Biochemist: The target is an XRE family transcriptional regulator from Bacteroidaceae, possibly just one domain of it. Such regulators typically bind DNA through a helix-turn-helix.
Target sequence: MDLKVKDLIKQKGMTMQQFAEMLGVTRDTLTRNINGNPTLETLERIANALEVDIAELFVRNTPDSEVNGYVKVKGTLYEVHSFEDLRKLLEMDV
The binder is a nanobody, numbered straight along its chain.
Starting binder: QVQLQESGGGLVQAGGSLRLSCAASGTISKFYAMGWYRQAPGKERELVAGIFSRGNTLYADSVKSRFTISRDNAKNTVYLQMNSLKPEDTAVYYCAAFEAGYSGNSYWGQGTQVTVSS

Predicted complex (target, then binder):
């Protein structure tokens, strides 16, 4: 079971320790749940606290979940796949 | 520089009700979550109820259907309505608030005693 809970916590601007505190569990317990095979009830509690659908906790195999598309800059087309790619475009001296 | 002030605790007979309030004051930033936690003597602190930025709620199994958390965003205040109280609910109840964003600060109140007599 591939979970992206740690990434979602980070996207909300929280640490693993803070999120564990919010759930009333230890950080070790949270880590074990994220890396193991947690119960549906546990996944529901995590999804509820992150305010996402439970399906959003799972790793998706589609590359367009972060960034996907093309940006045209002065007639040149750049393919982008991440926020890192967008940041690099902003740093370009064109 | 955020302060949390709990109120509403006290002594109540089993089967009774109490309403706890927690007001946040000071330099108010955006909280991701606010919640109620409790600690009885010799026990670890446990989550009672949490409310999150979009309004989702979370309850401990032991208090489901008896307790209700709510929030007034305009006042930065969170409430805990406690019904059908049991002696097992006796504890110090703490309010907590968790900032979203870069710093990720957590704030805790002083606690308010709730005592449920049989």
């Amino acid at each position: 079971m591939d979970l992206k809970v740690k990434d979602l916590i980070k996207q909300k601007g929280m640490t693993m320790q803070q999120f564990a505190e919010m759930l009333g569990v230890t950080r070790d317990t949270l880590t074990r749940n994220i890396n193991g095979n947690p119960t549906l009830e546990t996944l529901e509690r995590i999804a509820n606290a992150l305010e996402v659908d439970i399906a959003e906790l799972f790793v998706r195999n589609t590359p367009d979940s972060e960034v996907n598309g093309y940006v045209k800059v002065k007639g040149t087309l750049y393919e982008v796949h991440s926020f890192e790619d967008l940041r690099k475009l902003l740093e370009m001296d064109v | 520089q955020v302060q949390l002030q709990e109120s509403g605790g006290g002594l109540v007979q089993a089967g009774g009700s109490l309403r706890l309030s927690c007001a946040a004051s000071g330099t108010i930033s955006k909280f991701y979550a606010m919640g109620w936690y409790r600690q009885a003597p010799g026990k670890e602190r446990e989550l009672v109820a949490g409310i999150f930025s979009r309004g989702n709620t979370l309850y401990a199994d032991s208090v489901k259907s008896r307790f209700t958390i709510s929030r007034d965003n305009a006042k930065n205040t969170v409430y805990l309505q406690m019904n059908s109280l049991k002696p097992e609910d006796t504890a110090v109840y703490y309010c907590a608030a968790f900032e979203a964003g870069y710093s990720g600060n957590s704030y805790w109140g002083q606690g308010t005693q709730v005592t449920v007599s049989s």
What does the site look like?

Structural biologist: It's a greasy patch with a polar rim. The target's Met14, Met22, Leu23, Ala49 and Leu50 offer hydrophobic surface; Lys12, Gln18, Glu21, Arg45, Asn48 and Glu51 surround it. The binder lays Tyr32 and Phe52 on the patch, Phe98 on Met22 and Glu21, and runs its CDR2 backbone along Glu51. Everything here, structures and verdicts alike, is a prediction model's opinion, not a lab measurement. "The template" means the best design so far.

Biochemist: I'm worried Thr57Ile plus Tyr102Pro might wreck binding. Should I be? Thr57, in CDR2, bonds through its backbone to the target's Asn48; Tyr102, in CDR3, has no steady contact.

Structural biologist: No, binding is predicted to stay about the same, and the template is unchanged. Ile57 only grazes the target's Asn48, and Pro102 grazes Gly13. Neither original side chain had a firm contact, which may be why little changes.

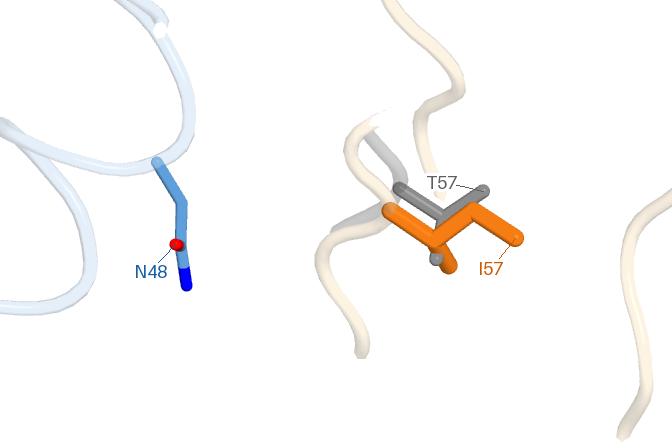
Thr57Ile beside the target's Asn48, with the old side chain in gray, the new one in orange and the target in blue. Each close-up shows one of several predicted models, with close polar atoms joined by dashes; the description keeps to bonds found in a majority of the models.

Biochemist: Would Phe52Leu, Arg54Lys, Phe98His and Glu99Asn together compromise the hold on the target? In CDR2, Phe52 covers the target's Met22, Ala49 and Glu51, while Arg54 lies on Glu51 and bonds to it through its backbone. In CDR3, Phe98 sits on Glu21 and Met22, and Glu99 brushes Gln18.

Structural biologist: Yes, severely, by the model's estimate, so the template stands. The model can't settle on a placement for this mutant, so there are no new contacts to read. Giving up two phenylalanines over a greasy patch is a plausible cause, though four mutations came together.

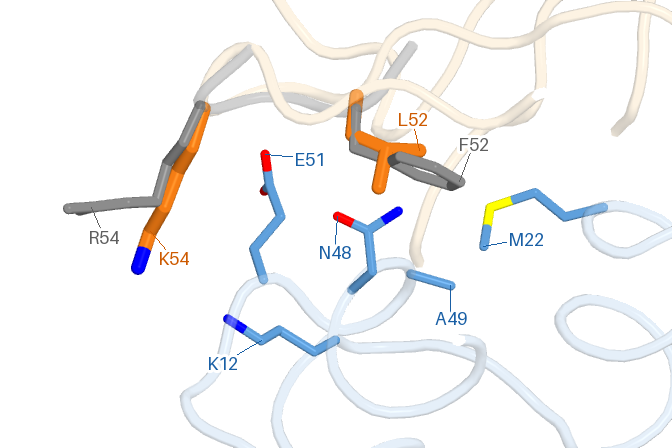
Phe52Leu and Arg54Lys near the target's Lys12, Met22, Asn48, Ala49 and Glu51.

Biochemist: Is binding better after Tyr32Ser with Glu99Tyr, or not? Tyr32, in CDR1, packs against the target's Lys12, Met14 and Met22, and its side chain bonds to the backbone of Ala49 and Leu50. Glu99 still only brushes Gln18.

Structural biologist: Not better; it's predicted to be worse, and the template stays. Ser32 bonds to the backbone of the target's Lys12 and touches Met14, but Met22, Ala49 and Leu50 are out of its reach. Tyr99 merely skims Gly13. Serine is probably too small to replace tyrosine here.

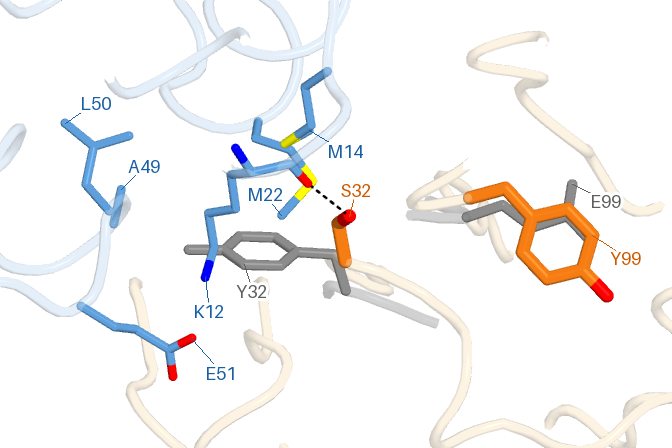
Tyr32Ser and Glu99Tyr near the target's Lys12, Met14, Met22, Ala49, Leu50 and Glu51.

Biochemist: If Phe52Tyr, Arg54Glu, Leu58Tyr and Asn105Pro were made, would binding suffer? Phe52 and Arg54 are as before. Leu58, also in CDR2, packs on the target's Arg45, and Asn105, in CDR3, grazes Gln18.

Structural biologist: Yes, the model expects it to suffer badly, so nothing carries over. Again no placement is trustworthy. One likely problem is charge: Glu54 would put a negative side chain where arginine lay against the target's Glu51.

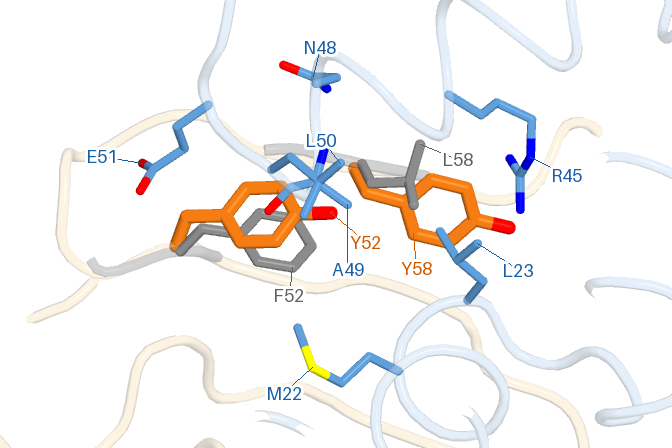
Phe52Tyr and Leu58Tyr, with the mutant laid onto the template's pose, near the target's Met22, Leu23, Arg45, Asn48, Ala49, Leu50 and Glu51.

Biochemist: I'm worried Ala33Thr with Arg54Lys might do damage. Should I be? Ala33, in CDR1, packs on the target's Met22, and Arg54 is on Glu51.

Structural biologist: Yes, binding is predicted to worsen greatly, and the template holds. The model finds no reliable pose. Lysine keeps arginine's positive charge, so the bulkier, more polar threonine against Met22 may be the likelier culprit, but the pair isn't separated.

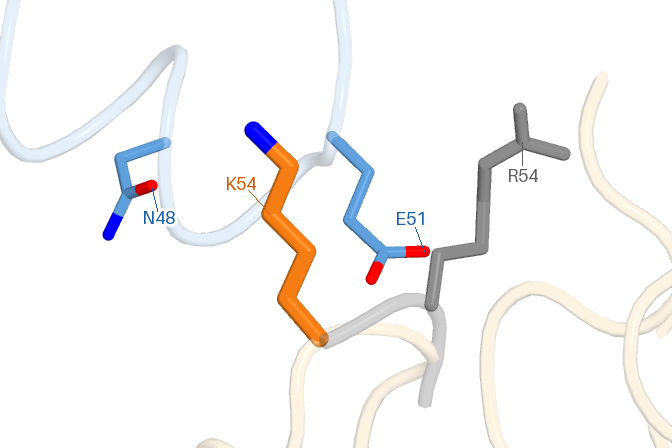
Arg54Lys near the target's Asn48 and Glu51.

Biochemist: Would Ala33Gly and Ser106Asn compromise the binder's hold? Ala33 packs on the target's Met22; Ser106, in CDR3, barely reaches Gln18 and Glu21.

Structural biologist: Unlikely; the hold is predicted to tighten by a large margin. Both mutations enter the template. Asn106 now hydrogen-bonds to the target's Gln18 and Glu21 and packs on Gln18, while Gly33 just grazes Met22. Phe52 also gains Asn48, though a few side-chain bonds elsewhere disappear. Asparagine's longer, polar side chain probably suits this polar edge, but glycine's share is unknown.

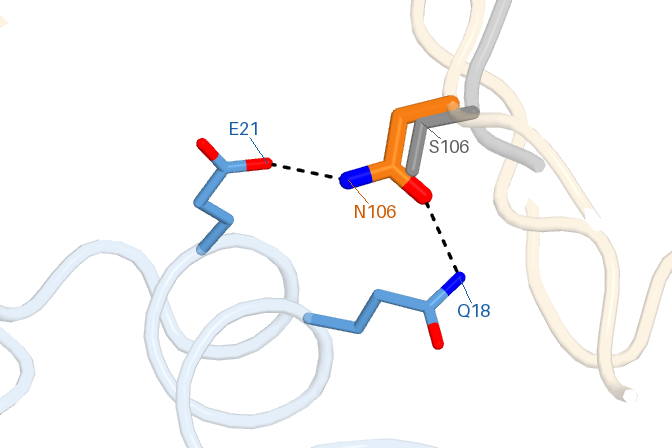
Ser106Asn near the target's Gln18 and Glu21.

Biochemist: Is binding better after Tyr32Leu, Asn56Tyr, Leu58Gln and Phe98Tyr, or not? Tyr32 has its packing and its bonds to the backbone of the target's Ala49 and Leu50. Asn56, in CDR2, packs on Glu51 and bonds to it through its backbone. Leu58 is on Arg45, and Phe98 on Glu21 and Met22.

Structural biologist: Not; it's predicted to be worse, so the template keeps its residues. Leu32 still covers the target's Met14 and Met22 but makes no hydrogen bonds. Tyr56 trades Glu51 for Arg45 and Asn48, Gln58 bonds to Arg45 and the Met22 backbone, and Tyr98 keeps only Met22. Leucine's inability to replace tyrosine's polar contacts may be part of the cost.

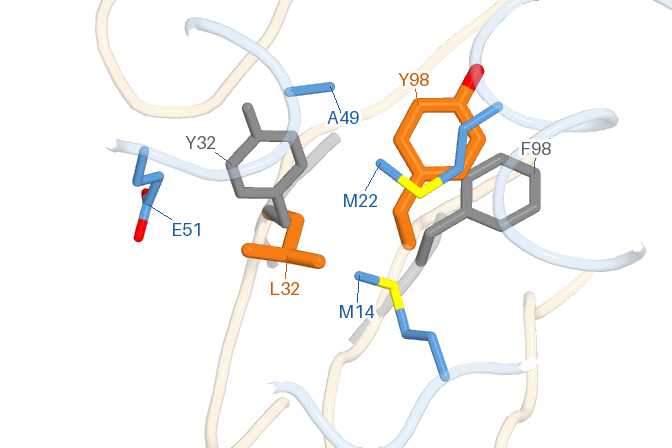
Tyr32Leu and Phe98Tyr, with the old binder laid onto the new pose, near the target's Met14, Met22, Ala49 and Glu51.

Biochemist: If Ser53Asn and Phe98Lys were made, would binding suffer? Ser53, in CDR2, bonds through its backbone to the target's Glu51, and Phe98 packs on Glu21 and Met22.

Structural biologist: Yes, heavily, according to the prediction, and the template remains. No pose is dependable. Lysine might have been drawn to the target's Glu21, but it offers no aromatic surface to Met22, which may matter more.

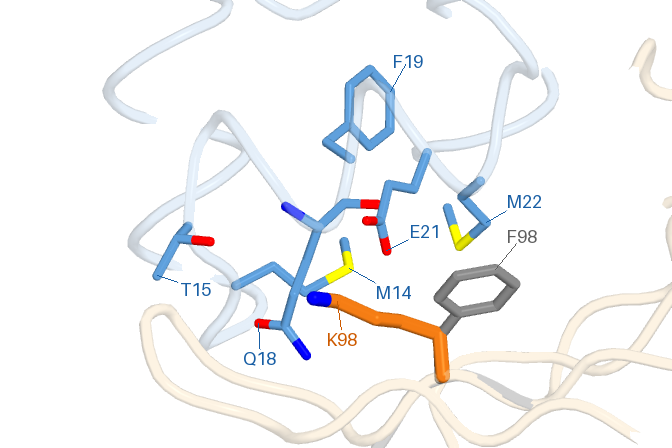
Phe98Lys, with the mutant laid onto the template's pose, near the target's Met14, Thr15, Gln18, Phe19, Glu21 and Met22.

Biochemist: I'm worried about Tyr32Leu, Leu58Pro, Phe98Leu and Glu99Asp together. Should I be? Tyr32, Leu58 and Phe98 have the contacts we've covered, and Glu99 now bonds through its backbone to the target's Gln18.

Structural biologist: Yes, binding is predicted to become far worse, so all four are dropped. The model commits to no pose. Two aromatic residues become leucines, which stay greasy but lose the flat ring; that's a reasonable suspect, not an isolated one.

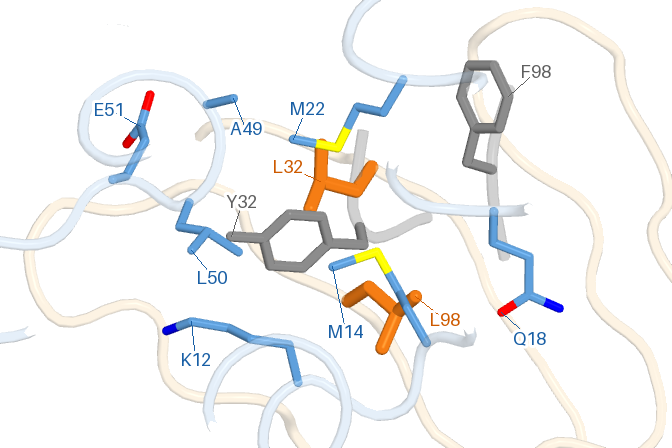
Tyr32Leu and Phe98Leu near the target's Lys12, Met14, Gln18, Met22, Ala49, Leu50 and Glu51.

Biochemist: Would Tyr32Phe, Tyr59Glu, Gly101Tyr and Gly104Thr compromise the hold? Tyr32 is as before. Tyr59, in CDR2, grazes the target's Arg45. In CDR3, Gly101 makes a backbone-to-backbone bond with Gly13, and Gly104 skims Gln18.

Structural biologist: Yes, a large loss is predicted, and the template stays put. Phe32 still packs on the target's Lys12, Met14 and Met22, and on Ala49 and Leu50 too, but its hydrogen bonds are gone. Glu59 touches nothing steadily, Tyr101 only brushes Lys12 and Gly13, and Thr104 skims Gly13 and Gln18. Phenylalanine lacks tyrosine's hydroxyl, so packing alone may not be enough at 32.

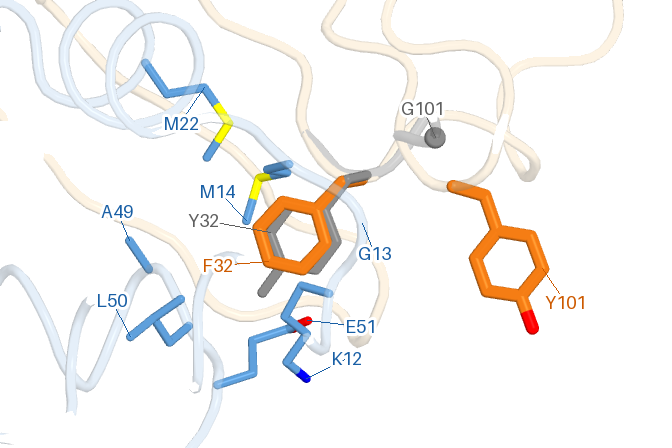
Tyr32Phe and Gly101Tyr near the target's Lys12, Gly13, Met14, Met22, Ala49, Leu50 and Glu51.

Biochemist: Is binding better after Arg54Gln, Asn56Gly, Phe98Tyr and Gly101Ala, or not? Arg54 now also bonds through its side chain to the backbone of the target's Glu51. Asn56 is on Glu51 too, Phe98 on Glu21 and Met22, and Gly101 on Gly13.

Structural biologist: Not; it's predicted to be much worse, with no change to the template. No new contacts can be read with confidence. Glutamine removes the positive charge beside the target's Glu51, a possible contributor among four.

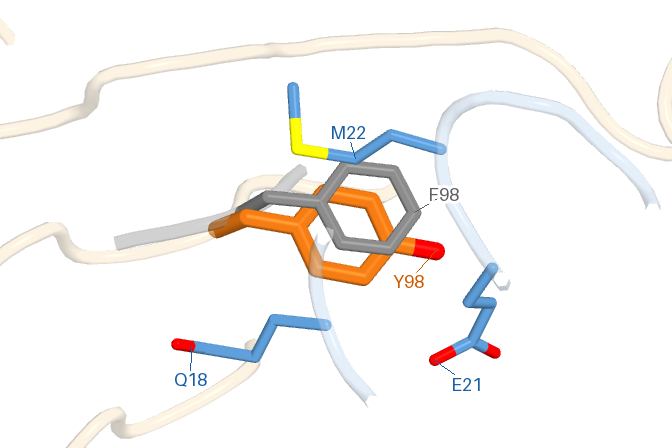
Phe98Tyr near the target's Gln18, Glu21 and Met22.

Biochemist: If Arg54Ser, Asn56Thr, Ala100Pro and Asn106Ser were made, would binding suffer? Arg54 and Asn56 hold the target's Glu51, Ala100, in CDR3, packs on Gly13, and Asn106 bonds to Gln18 and Glu21.

Structural biologist: Yes, greatly, in the model's view, so the template keeps Asn106 and the rest. The pose is again unresolved. Serine is short and uncharged, a poor stand-in for arginine near the target's Glu51, though the blame can't be divided.

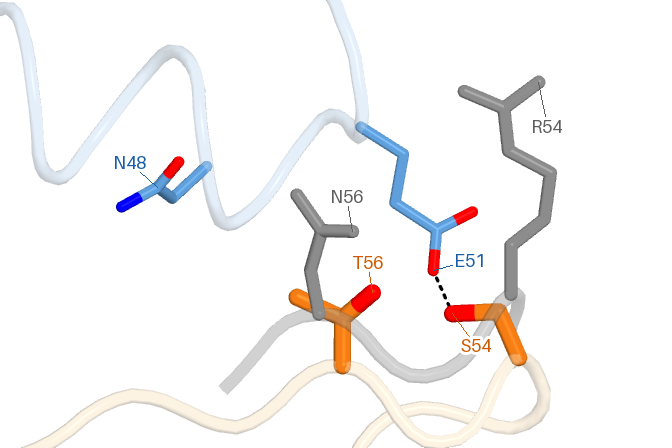
Arg54Ser and Asn56Thr near the target's Asn48 and Glu51.

Biochemist: I'm worried Arg54Ala with Phe98Trp might wreck binding. Should I be? Arg54 is against the target's Glu51, Phe98 against Glu21 and Met22.

Structural biologist: Yes, a steep drop is predicted, and the template is untouched. There's no credible pose to inspect. Alanine loses both the charge and the reach of arginine; tryptophan stays aromatic but is bulkier, so either could contribute.

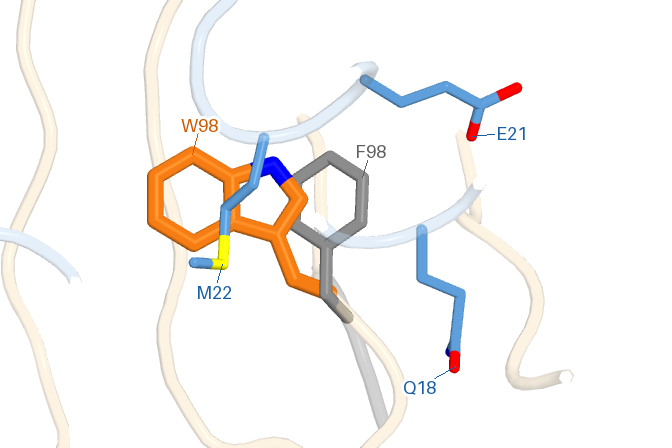
Phe98Trp, with the mutant laid onto the template's pose, near the target's Gln18, Glu21 and Met22.

Biochemist: Would Phe52Lys, Gly55Leu, Leu58Phe and Tyr59His compromise the hold? Phe52 packs on the target's Met22, Asn48, Ala49 and Glu51. Gly55, in CDR2, bonds through its backbone to Glu51, Leu58 packs on Arg45, and Tyr59 grazes it.

Structural biologist: Yes, very much so, the model predicts, and the template survives intact. No arrangement is convincing. Lys52 would bring a charge to the greasy surface that phenylalanine covered, which probably hurts.

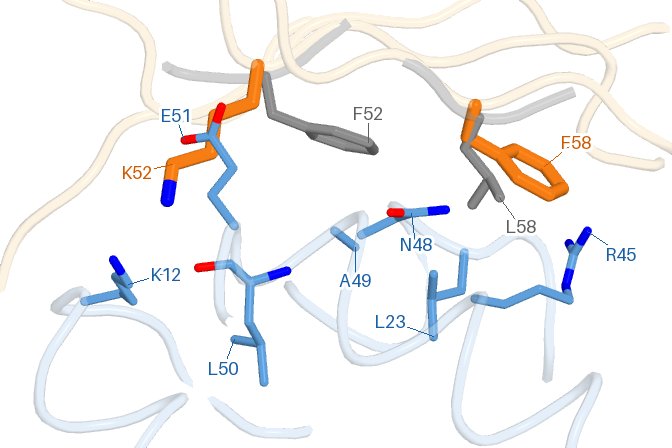
Phe52Lys and Leu58Phe, with the mutant laid onto the template's pose, near the target's Lys12, Leu23, Arg45, Asn48, Ala49, Leu50 and Glu51.

Biochemist: Is binding better after Phe52Ile and Gly55Asp, or not? Both old residues are as just described.

Structural biologist: Not; it's predicted to be far worse, so neither is kept. The pose is uncertain once more. Asp55 would place a negative charge near the target's Glu51, and isoleucine gives up the aromatic ring; the two effects can't be told apart.

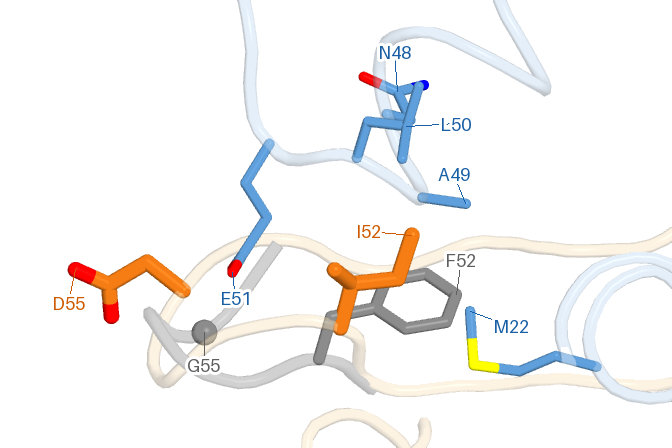
Phe52Ile and Gly55Asp, with the mutant laid onto the template's pose, near the target's Met22, Asn48, Ala49, Leu50 and Glu51.

Biochemist: If Arg54Lys, Thr57Ile, Leu58Ile and Tyr102Pro were made, would binding suffer? Arg54 is on the target's Glu51 and Leu58 on Arg45, while Thr57 and Tyr102 just graze Asn48 and Gly13.

Structural biologist: No, binding is predicted to improve, and all four join the template. Lys54 keeps its packing and backbone bond to the target's Glu51, despite sitting near Lys12. Ile58 packs on Arg45 and now Asn48, Ile57 still grazes Asn48, and Pro102 touches nothing steadily. Asp61, in the framework, gains a salt bridge with Arg45. Lysine preserves the useful positive charge, but no single mutation can claim the gain.

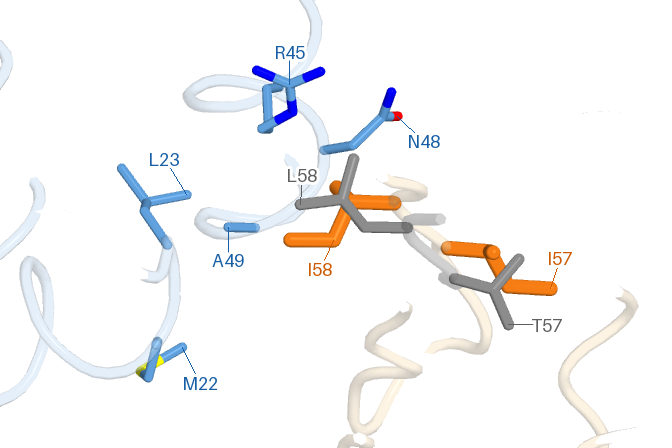
Leu58Ile and Thr57Ile near the target's Met22, Leu23, Arg45, Asn48 and Ala49.

Biochemist: So which design comes out on top?

Structural biologist: This last template, carrying Ala33Gly, Arg54Lys, Thr57Ile, Leu58Ile, Tyr102Pro and Ser106Asn. It's predicted to bind far better than the start, with moderate confidence in the interface.
Final binder: QVQLQESGGGLVQAGGSLRLSCAASGTISKFYGMGWYRQAPGKERELVAGIFSKGNIIYADSVKSRFTISRDNAKNTVYLQMNSLKPEDTAVYYCAAFEAGPSGNNYWGQGTQVTVSS

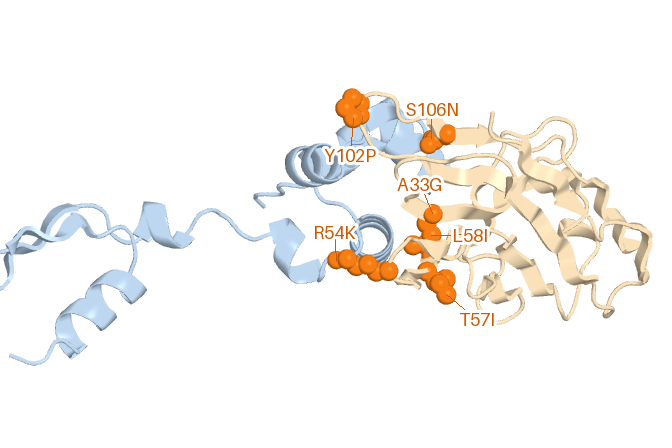
The whole final complex, target in pale blue and binder in pale orange, with the side chains that differ from the start as orange spheres.

Biochemist: What does this target want from a binder?

Structural biologist: The predictions favor aromatic residues over the greasy patch: tyrosine at 32, for both packing and hydrogen bonds, and phenylalanine at 52 and 98. Every replacement tried at those three sits in a losing mutant, though always with company. Near the target's Glu51, they favor a positive residue at 54 and glycine at 55; Lys54 appears in both losing and winning mutants, so its context matters. Asparagine at 106 looks suited to Gln18 and Glu21, and a compact greasy residue at 58 to Arg45 and Asn48. At 33, glycine is in a winning mutant and threonine in a losing one, so small seems safer. Position 57 looks tolerant. I'd avoid negative charge at 54 or 55, and polar or charged swaps at 52 and 98.